Editing a nanobody against a TonB C-terminal domain protein

The target, a TonB C-terminal domain-containing protein from Holophagaceae: MVGGTGKVMDFDFSQIKVKYQPPAPPYPPLAKIAKIQGTVVVEIVVGPDGVPTSAVAKEGPPQLRPTAEAYAMHWRFEPALVNGTPQYARFKLTMPFRLR

The starting binder, a nanobody (VHH) of 126 residues: EVQLVESGGGLVQAGDSLRLSCTASGRSISRSVVAWFRQAPGKEREFVSVINLKSGKTDYADSVRGRFSISADSAKNTVYLQMNSLKPEDTAVYYCAVQFGFGDEVYEEAEDYQHWGQGTQVTVSS

Structure prediction before any mutation:
Amino acid sequence: MVGGTGKVMDFDFSQIKVKYQPPAPPYPPLAKIAKIQGTVVVEIVVGPDGVPTSAVAKEGPPQLRPTAEAYAMHWRFEPALVNGTPQYARFKLTMPFRLR
Amino acid sequence: EVQLVESGGGLVQAGDSLRLSCTASGRSISRSVVAWFRQAPGKEREFVSVINLKSGKTDYADSVRGRFSISADSAKNTVYLQMNSLKPEDTAVYYCAVQFGFGDEVYEEAEDYQHWGQGTQVTVSS
């Protein structure tokens, strides 16, 4: 059950265990045509159940940010524990978008 | 928690070989992209080599192509960089970095990587 506290703990991604990473999304068509490339850094908040509650791009080309944010919301994580207790966790995901 | 530890650096003569190791703990790298970068004093960090452990795809910077070889031993959670025909210009701190699974490609920009080791010094004297 999600508590009403609003307290969110900060973690580095290296401290987070990924339960499921979905397949990479299609390259956004308009960004592909315009040859827009880069790495989007998404700040994600994950609930005590390991399910993302928010994803906000903080860095990266604006044309790629909506795709990265939507993609991040489909990831699943193992709960982040503090003394064995699941917490709300905030951390950053790095998502490269490169055309080859 | 994931940690990357580089080893195998040292002082060698031009023409010698070294093998660097990058061992990961805390998470399997078997479906990850692992790269080597290096940074010489007073210079920006530069790409050296990369392997996507899921797809097997590799790439190399032009300056090392034909002399360096990247490989992996997934059972040991380790990536290797075999460096042959070393030159003084290969002198640098060598870092490994990991991207935990985003497609079947390889990535050559430092910003593409999420976690970094502390580095190992390679010094090549003439």
């Amino acid at each position: 059950m999600v508590g009403g506290t609003g307290k969110v703990m900060d973690f580095d991604f290296s401290q987070i265990k990924v339960k499921y990473q979905p397949p990479a999304p299609p390259y956004p068509p308009l960004a592909k045509i315009a040859k827009i490339q880069g790495t989007v850094v998404v700040e994600i908040v994950v609930g005590p159940d390991g399910v993302p509650t928010s994803a906000v791009a903080k860095e990266g080309p604006p044309q790629l940010r909506p795709t990265a944010e939507a993609y991040a919301m489909h990831w699943r994580f193992e709960p982040a524990l503090v003394n064995g207790t699941p917490q709300y966790a905030r951390f950053k995901l790095t998502m490269p978008f490169r055309l080859r | 928690e994931v940690q990357l530890v580089e080893s195998g650096g040292g002082l060698v003569q031009a023409g010698d070989s070294l093998r660097l190791s990058c061992t990961a703990s805390g998470r399997s790298i078997s479906r990850s992209v692992v790269a080597w970068f290096r940074q010489a004093p007073g210079k920006e960090r530069e790409f050296v080599s990369v392997i996507n452990l899921k797809s097997g795809k590799t790439d190399y910077a032009d300056s090392v192509r034909g002399r360096f070889s990247i490989s992996a031993d997934s059972a040991k959670n380790t990536v290797y960089l075999q460096m042959n025909s070393l030159k003084p210009e290969d002198t640098a701190v060598y870092y490994c970095a990991v991207q935990f699974g985003f497609g079947d490609e390889v990535y050559e920009e430092a910003e593409d990587y999420q976690h970094w080791g502390q580095g190992t010094q390679v010094t090549v004297s003439s």

The site centers on a target strand running from Lys92 to Phe97 and the loop that continues to Arg100. Around it lie the strand residue Thr39, the helical residues Phe13, Ser14, Gln15 and Tyr71, and loop residues including Gln21, Ala24 to Tyr27, and Trp75. The binder reaches this surface mostly through its third complementarity-determining loop, CDR3. Residues are numbered sequentially along each chain, without an antibody numbering scheme.

Every structure and binding effect described here is a computational prediction, not a measurement. Each candidate is built from and compared with the best design so far, called the reference, which at first is the starting binder.

Candidate 1. We look at F100L+E105W, and the predicted call is reduced binding. In the reference, the binder's CDR3 residue Phe100 packs against the target's Phe13, while Glu105 only grazes the target's Arg100. The candidate cannot be placed on the target with confidence. Leucine gives up an aromatic pairing, and tryptophan puts bulk where a negative charge was, so either edit could be responsible.

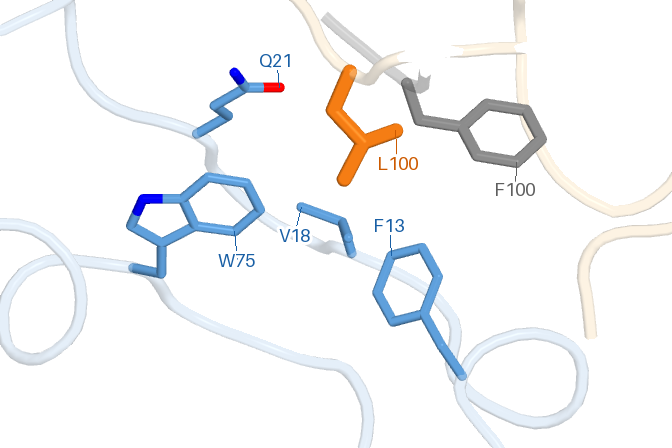
F100L beside the target's Phe13, Val18, Gln21 and Trp75, with the old side chain in gray, the new one in orange and target residues in blue. In every panel, a dashed line is a polar contact in that particular model; a bond that most other predictions lack is treated as absent in the text.

Candidate 2. With G103Q+D112G in place, the target is predicted to be engaged less well than by the reference. In CDR3, Gly103 hardly reaches the target's Ala24, whereas Asp112 hydrogen bonds to the target's Thr39, rests against Pro96 and forms a salt bridge with Arg98. No reliable pose emerges after the edits. Losing the aspartate's carboxylate is a plausible cause, although this pair cannot separate it from the added glutamine.

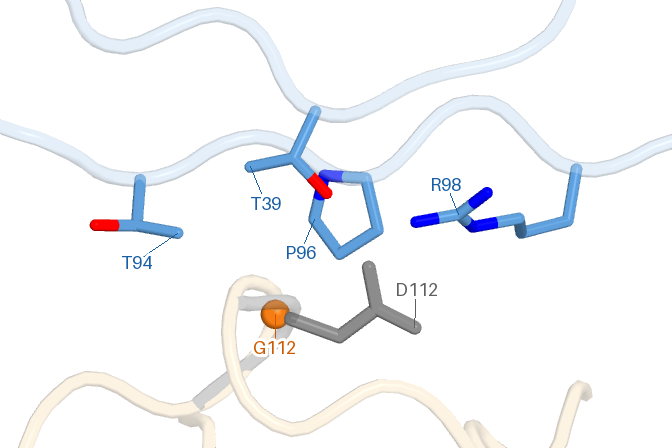
D112G near the target's Thr39, Pro96 and Arg98, with the candidate laid onto the reference pose.

Candidate 3. Should F102N be made, recognition of the target is expected to deteriorate. The binder's Phe102, in CDR3, packs against the target's Tyr71, Met95 and Pro96, a largely hydrophobic patch. With asparagine there, the model finds no convincing arrangement of the complex. A short polar amide probably cannot cover this surface as a phenyl ring does, and it is costly to remove from water.

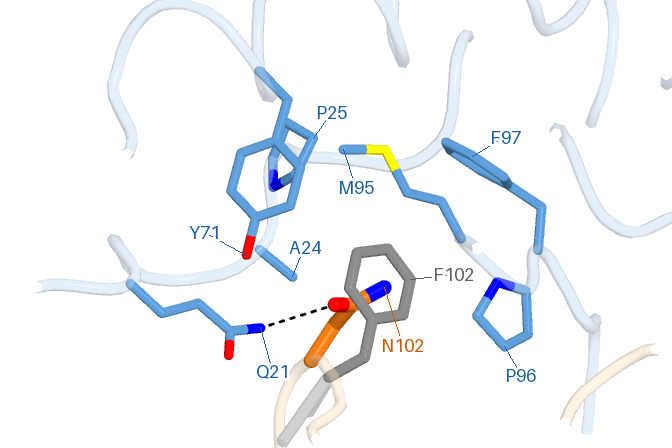
F102N among target residues including Tyr71, Met95 and Pro96.

Candidate 4. The Q99W substitution reduces predicted affinity for the target. The binder's Gln99, near the start of CDR3, hydrogen bonds to the backbone of the target's Thr94 and lies against Pro96. The tryptophan version has no dependable pose. This close to the target strand, there may be too little room for a large, rigid indole.

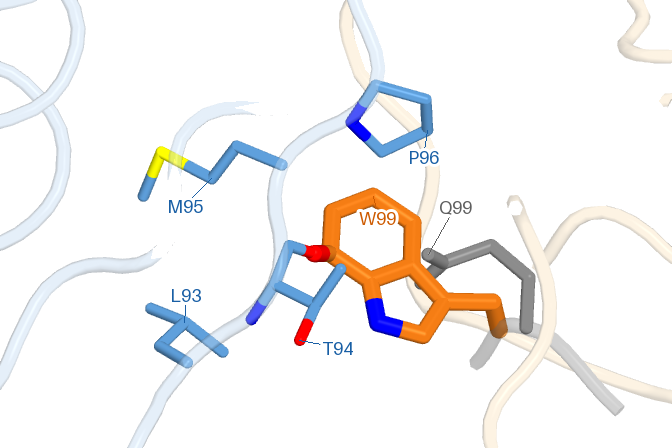
Q99W alongside the target strand from Leu93 to Pro96.

Candidate 5. The G103K candidate's modelled grip on the target is about the same as before. Where glycine only brushed the target's Ala24, lysine now packs against it. At the binder's N-terminus, Glu1 takes over from Val2 in touching the target's Ser14. Position 103 evidently has room for a long side chain, but a flexible one resting on an alanine seems to add little. The reference stays as it is.

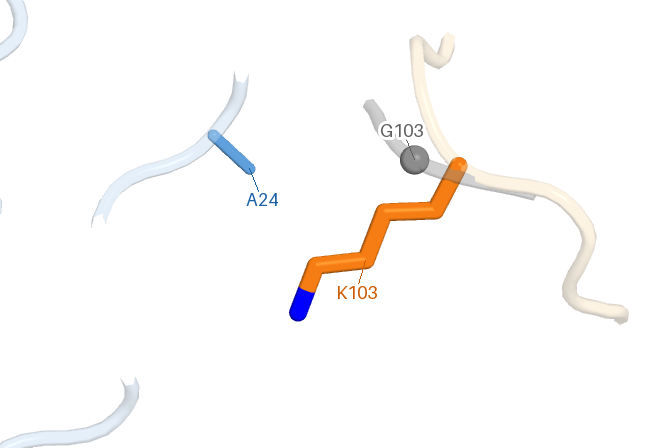
G103K next to the target's Ala24.

Candidate 6. Turning to Q114L, we get a prediction of weaker binding. The binder's Gln114, toward the end of CDR3, packs against the target's Phe13 and Thr94, and the leucine candidate yields no trustworthy complex. Leucine might seem a good neighbor for a phenylalanine, but it is branched, shorter and unable to hydrogen bond through its side chain. Glutamine's reach or polarity may suit the edge of the strand better.

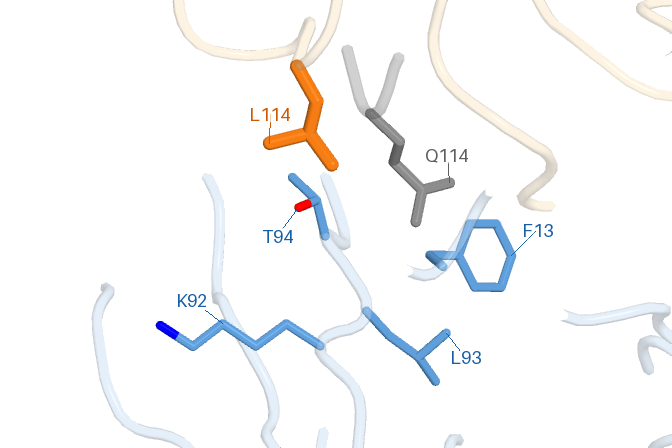
Q114L near the target's Phe13, Lys92, Leu93 and Thr94.

Candidate 7. Carrying V106S, the binder is computed to engage the target less well than the reference does. Val106 in CDR3 makes a backbone hydrogen bond with the target's Arg100, and with serine the pose becomes uncertain. That contact does not explain the result, since serine has the same backbone. Valine's branched side chain may help keep this stretch of the loop extended.

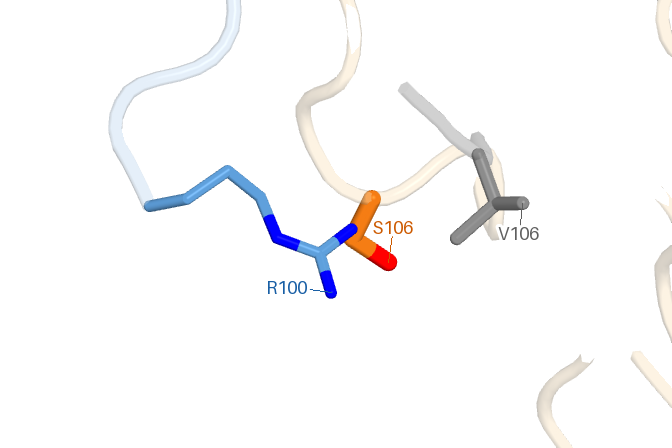
V106S beside the target's Arg100, with the candidate laid onto the reference pose.

Candidate 8. If Q99N+G103W is introduced, recognition of the target is predicted to improve. The binder's Asn99 keeps glutamine's hydrogen bond to the Thr94 backbone and its packing on Pro96. Trp103 goes far beyond glycine's faint contact, packing against the target's Ala24, Pro25, Tyr71 and Phe97 and hydrogen bonding to the backbone of Pro96. Nearby, the binder's Phe102 trades its packing on Tyr71 and Pro96 for a backbone hydrogen bond with the target's Gln21. An indole suits a surface of prolines and aromatic rings, which makes it an attractive explanation, but neither edit is tested alone. Both are carried into the new reference.

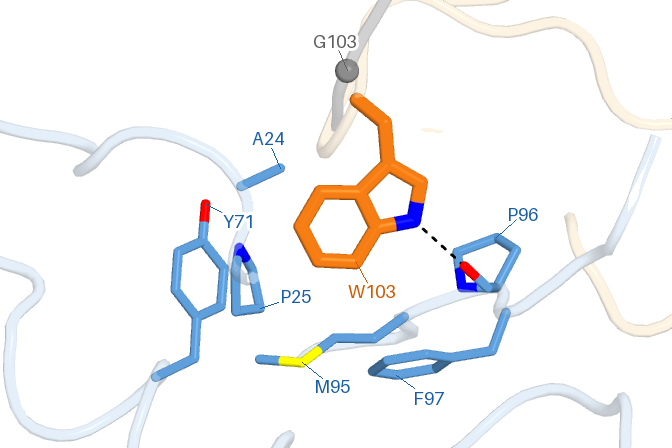
G103W among target residues including Ala24, Pro25, Tyr71, Pro96 and Phe97.

Candidate 9. The E111K substitution sharply lowers predicted affinity. The binder's Glu111, in CDR3, packs against the target's Thr39 and forms a salt bridge with Arg98. With lysine, no pose can be assigned confidently. Reversing the charge removes that bridge and would bring a positive group up to the arginine, which probably accounts for the large loss.

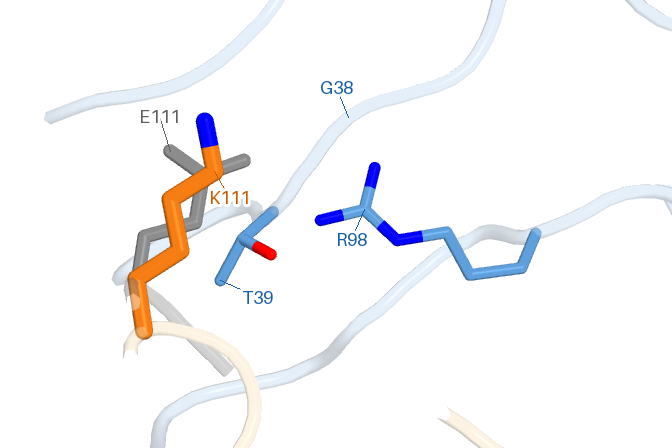
E111K near the target's Gly38, Thr39 and Arg98.

Candidate 10. The N99Y candidate's hold on the target is modelled as much looser than before. The binder's Asn99 fits against the target's Pro96 and bonds to the Thr94 backbone, whereas the tyrosine version fails to settle into a credible complex. Together with the earlier tryptophan, this suggests that aromatic side chains crowd position 99.

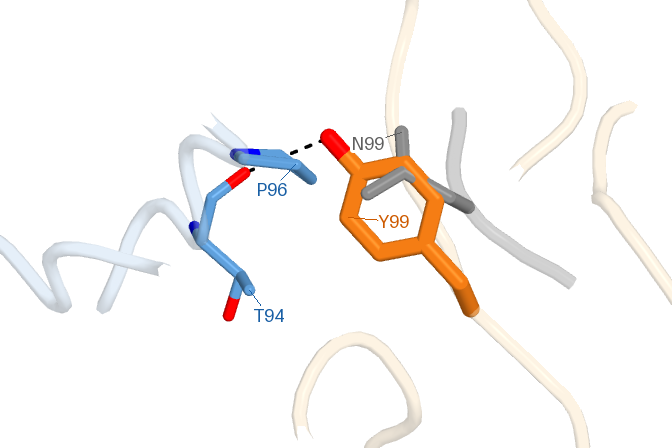
N99Y beside the target's Thr94 and Pro96.

Candidate 11. Next we look at N99G, for which the predicted call is enhanced binding. Glycine gives up asparagine's contacts with the target's Thr94 and Pro96 and makes no lasting ones of its own. Elsewhere, the binder's Phe100 gains packing on the target's Val18 and Gln21, and Val2 now pairs with Ser14 backbone to backbone, while Arg27 in CDR1 loses its hydrogen bonds to the backbone of the target's Phe13 and Ile16. Space or flexibility at position 99 may be worth more than its direct contacts, letting the neighbors seat themselves better. This candidate becomes the reference.

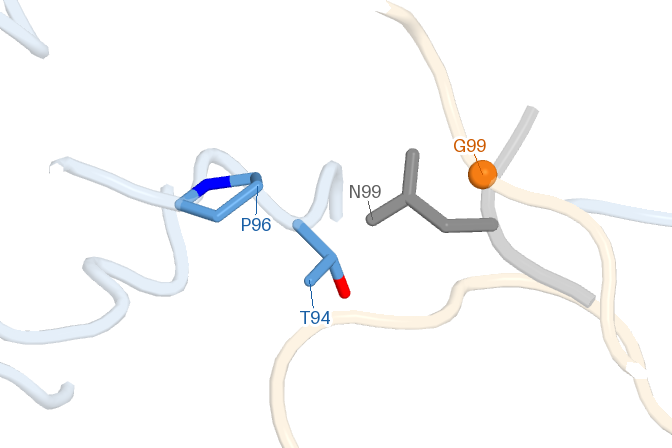
N99G beside the target's Thr94 and Pro96.

Candidate 12. With F102Y in place, predicted engagement of the target is far poorer than for the reference. By now the binder's Phe102 is surrounded by the target's Ala24, Tyr71, Trp75, Met95 and Pro96. Tyrosine adds only a hydroxyl, yet the model no longer gives a reliable pose. The pocket is probably too snug or too nonpolar for that group, consistent with the earlier result for asparagine.

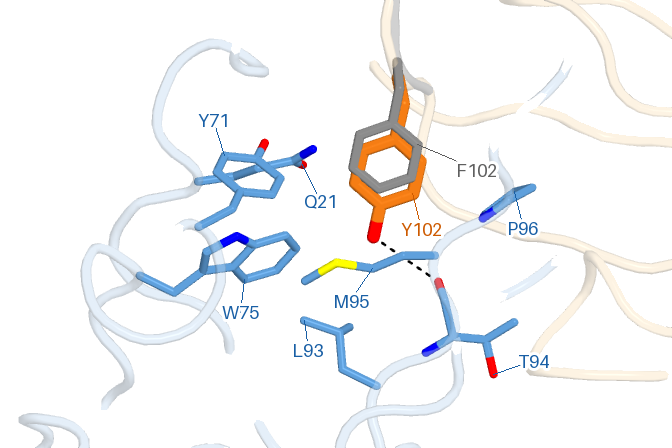
F102Y among target residues including Tyr71, Trp75, Met95 and Pro96.

Candidate 13. Should E105G be made, recognition of the target is expected to improve greatly. The binder's Glu105 packs against the target's Arg100 without forming a salt bridge, and glycine replaces that contact with a backbone hydrogen bond. On either side, the binder's Asp104 gains a salt bridge with Arg100, and Val106 pairs backbone to backbone with the target's Leu99. Trp103 also gains packing on Pro25, although Phe100 leaves Val18 and Gly101 loses a hydrogen bond to Gln21. Glycine probably lets the loop lie closer to the target and brings a better placed acid to the arginine. The edit is kept in the new reference.

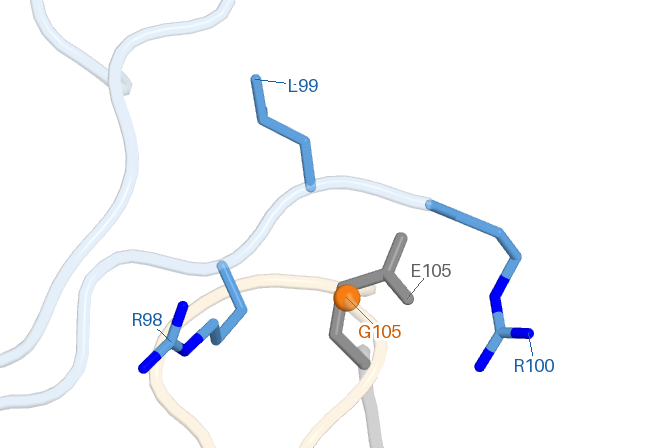
E105G near the target's Arg98, Leu99 and Arg100, with the previous binder laid onto the new pose.

Candidate 14. The G105D substitution greatly reduces computed affinity for the target. Aspartate forms its own salt bridge with the target's Arg100 in place of glycine's backbone hydrogen bond. However, the binder's Asp104 loses its bridge to that arginine, and Trp103 loses its packing on the target's Pro25 and Tyr27. The Phe100 and Gly101 contacts given up in the previous candidate return, suggesting that the loop slips back toward its earlier shape. A new salt bridge can be a poor trade if it displaces good contacts next door.

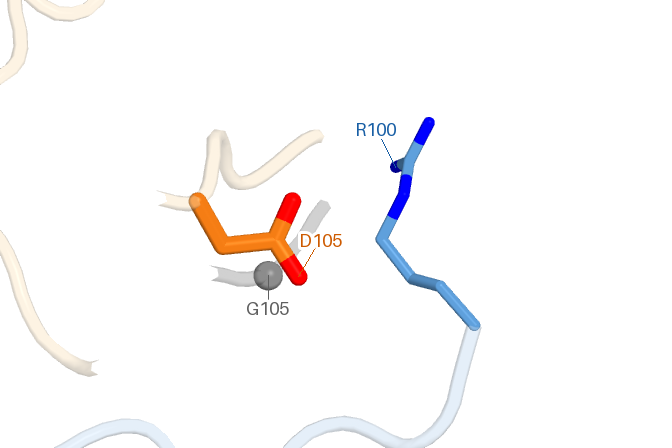
G105D beside the target's Arg100, with the previous binder laid onto the new pose.

Candidate 15. The D112T candidate's predicted grip is far looser than the reference's. The binder's Asp112 hydrogen bonds to the target's Thr39, packs against Pro96 and Arg98, and makes a salt bridge with that arginine. The threonine version cannot be positioned with confidence. Threonine can still hydrogen bond but is neutral and branched, so this single edit points to a need for aspartate's charge, its shape or both.

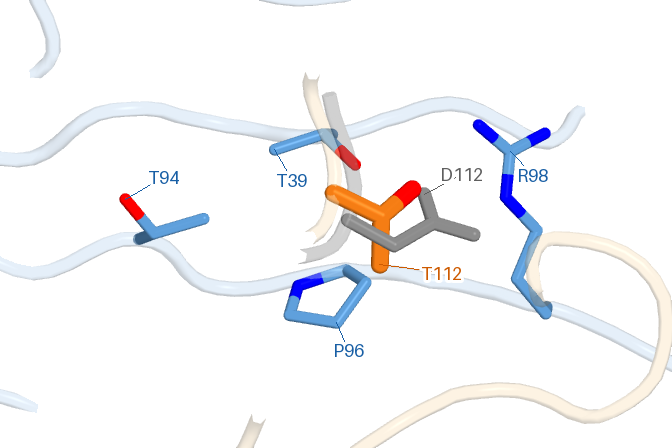
D112T near the target's Thr39, Pro96 and Arg98, with the candidate laid onto the reference pose.

Candidate 16. We look at K54R, and the prediction is much weaker binding. Neither lysine nor arginine at this CDR2 position touches the target consistently. Even so, the binder's Phe102 loses its packing on the target's Ala24, and Val106 loses its backbone pairing with Leu99. An indirect disturbance of CDR3 is possible, but the contacts do not explain a drop this large. The reference is unchanged.

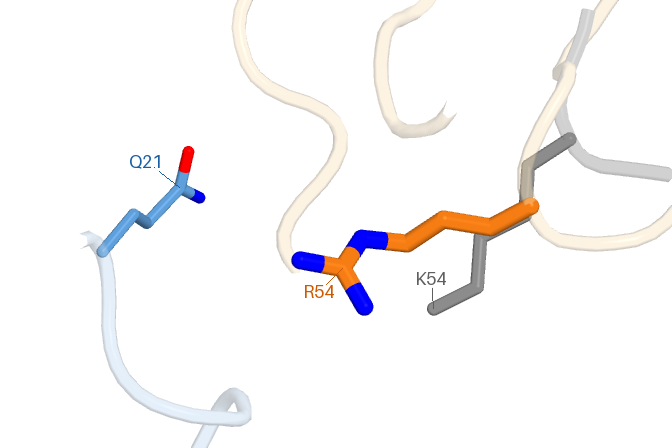
K54R shown with the target's Gln21.

The best design overall is candidate 13, which differs from the start by Q99G+G103W+E105G. It is predicted to bind far better than the starting nanobody, with a confidently modelled interface.

Its sequence: EVQLVESGGGLVQAGDSLRLSCTASGRSISRSVVAWFRQAPGKEREFVSVINLKSGKTDYADSVRGRFSISADSAKNTVYLQMNSLKPEDTAVYYCAVGFGFWDGVYEEAEDYQHWGQGTQVTVSS

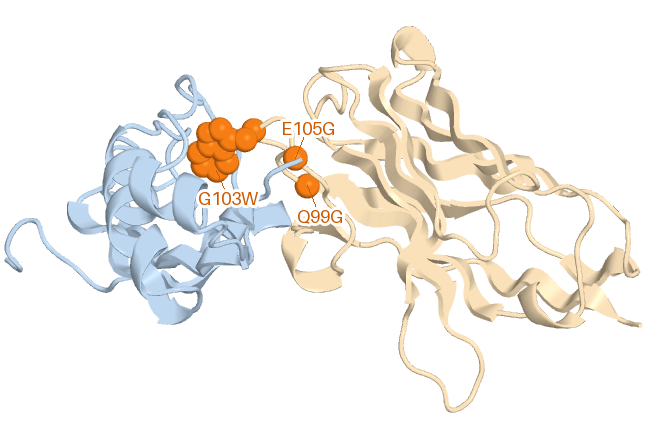
The whole final complex, with the target in pale blue, the binder in pale orange and the side chains that differ from the start as orange spheres.

For this target, the predictions favor a CDR3 that combines aromatic packing with well placed negative charge. Binder position 102 does best with phenylalanine, in the hydrophobic pocket around the target's Tyr71, Trp75, Met95 and Pro96. Trp103 covers the target's Ala24, Pro25, Tyr27 and Phe97, and Phe100 meets Phe13, Gln21, Trp75 and Leu93, though neither aromatic residue's contribution is isolated. The target's arginines call for acids: the binder's Glu111 and Asp112 at Arg98, and Asp104 at Arg100.

The predictions also favor glycine at binder positions 99 and 105, apparently so that the loop can settle against the target. Val106 and Gln114, which in the final model hydrogen bond to the target backbone at Leu99 and at Lys92 and Thr94 respectively, are worth keeping, as is Lys54. The things to avoid are aromatic bulk at 99, polar groups at 102, an acid at 105, and any edit that removes or reverses the negative charge facing the target's Arg98.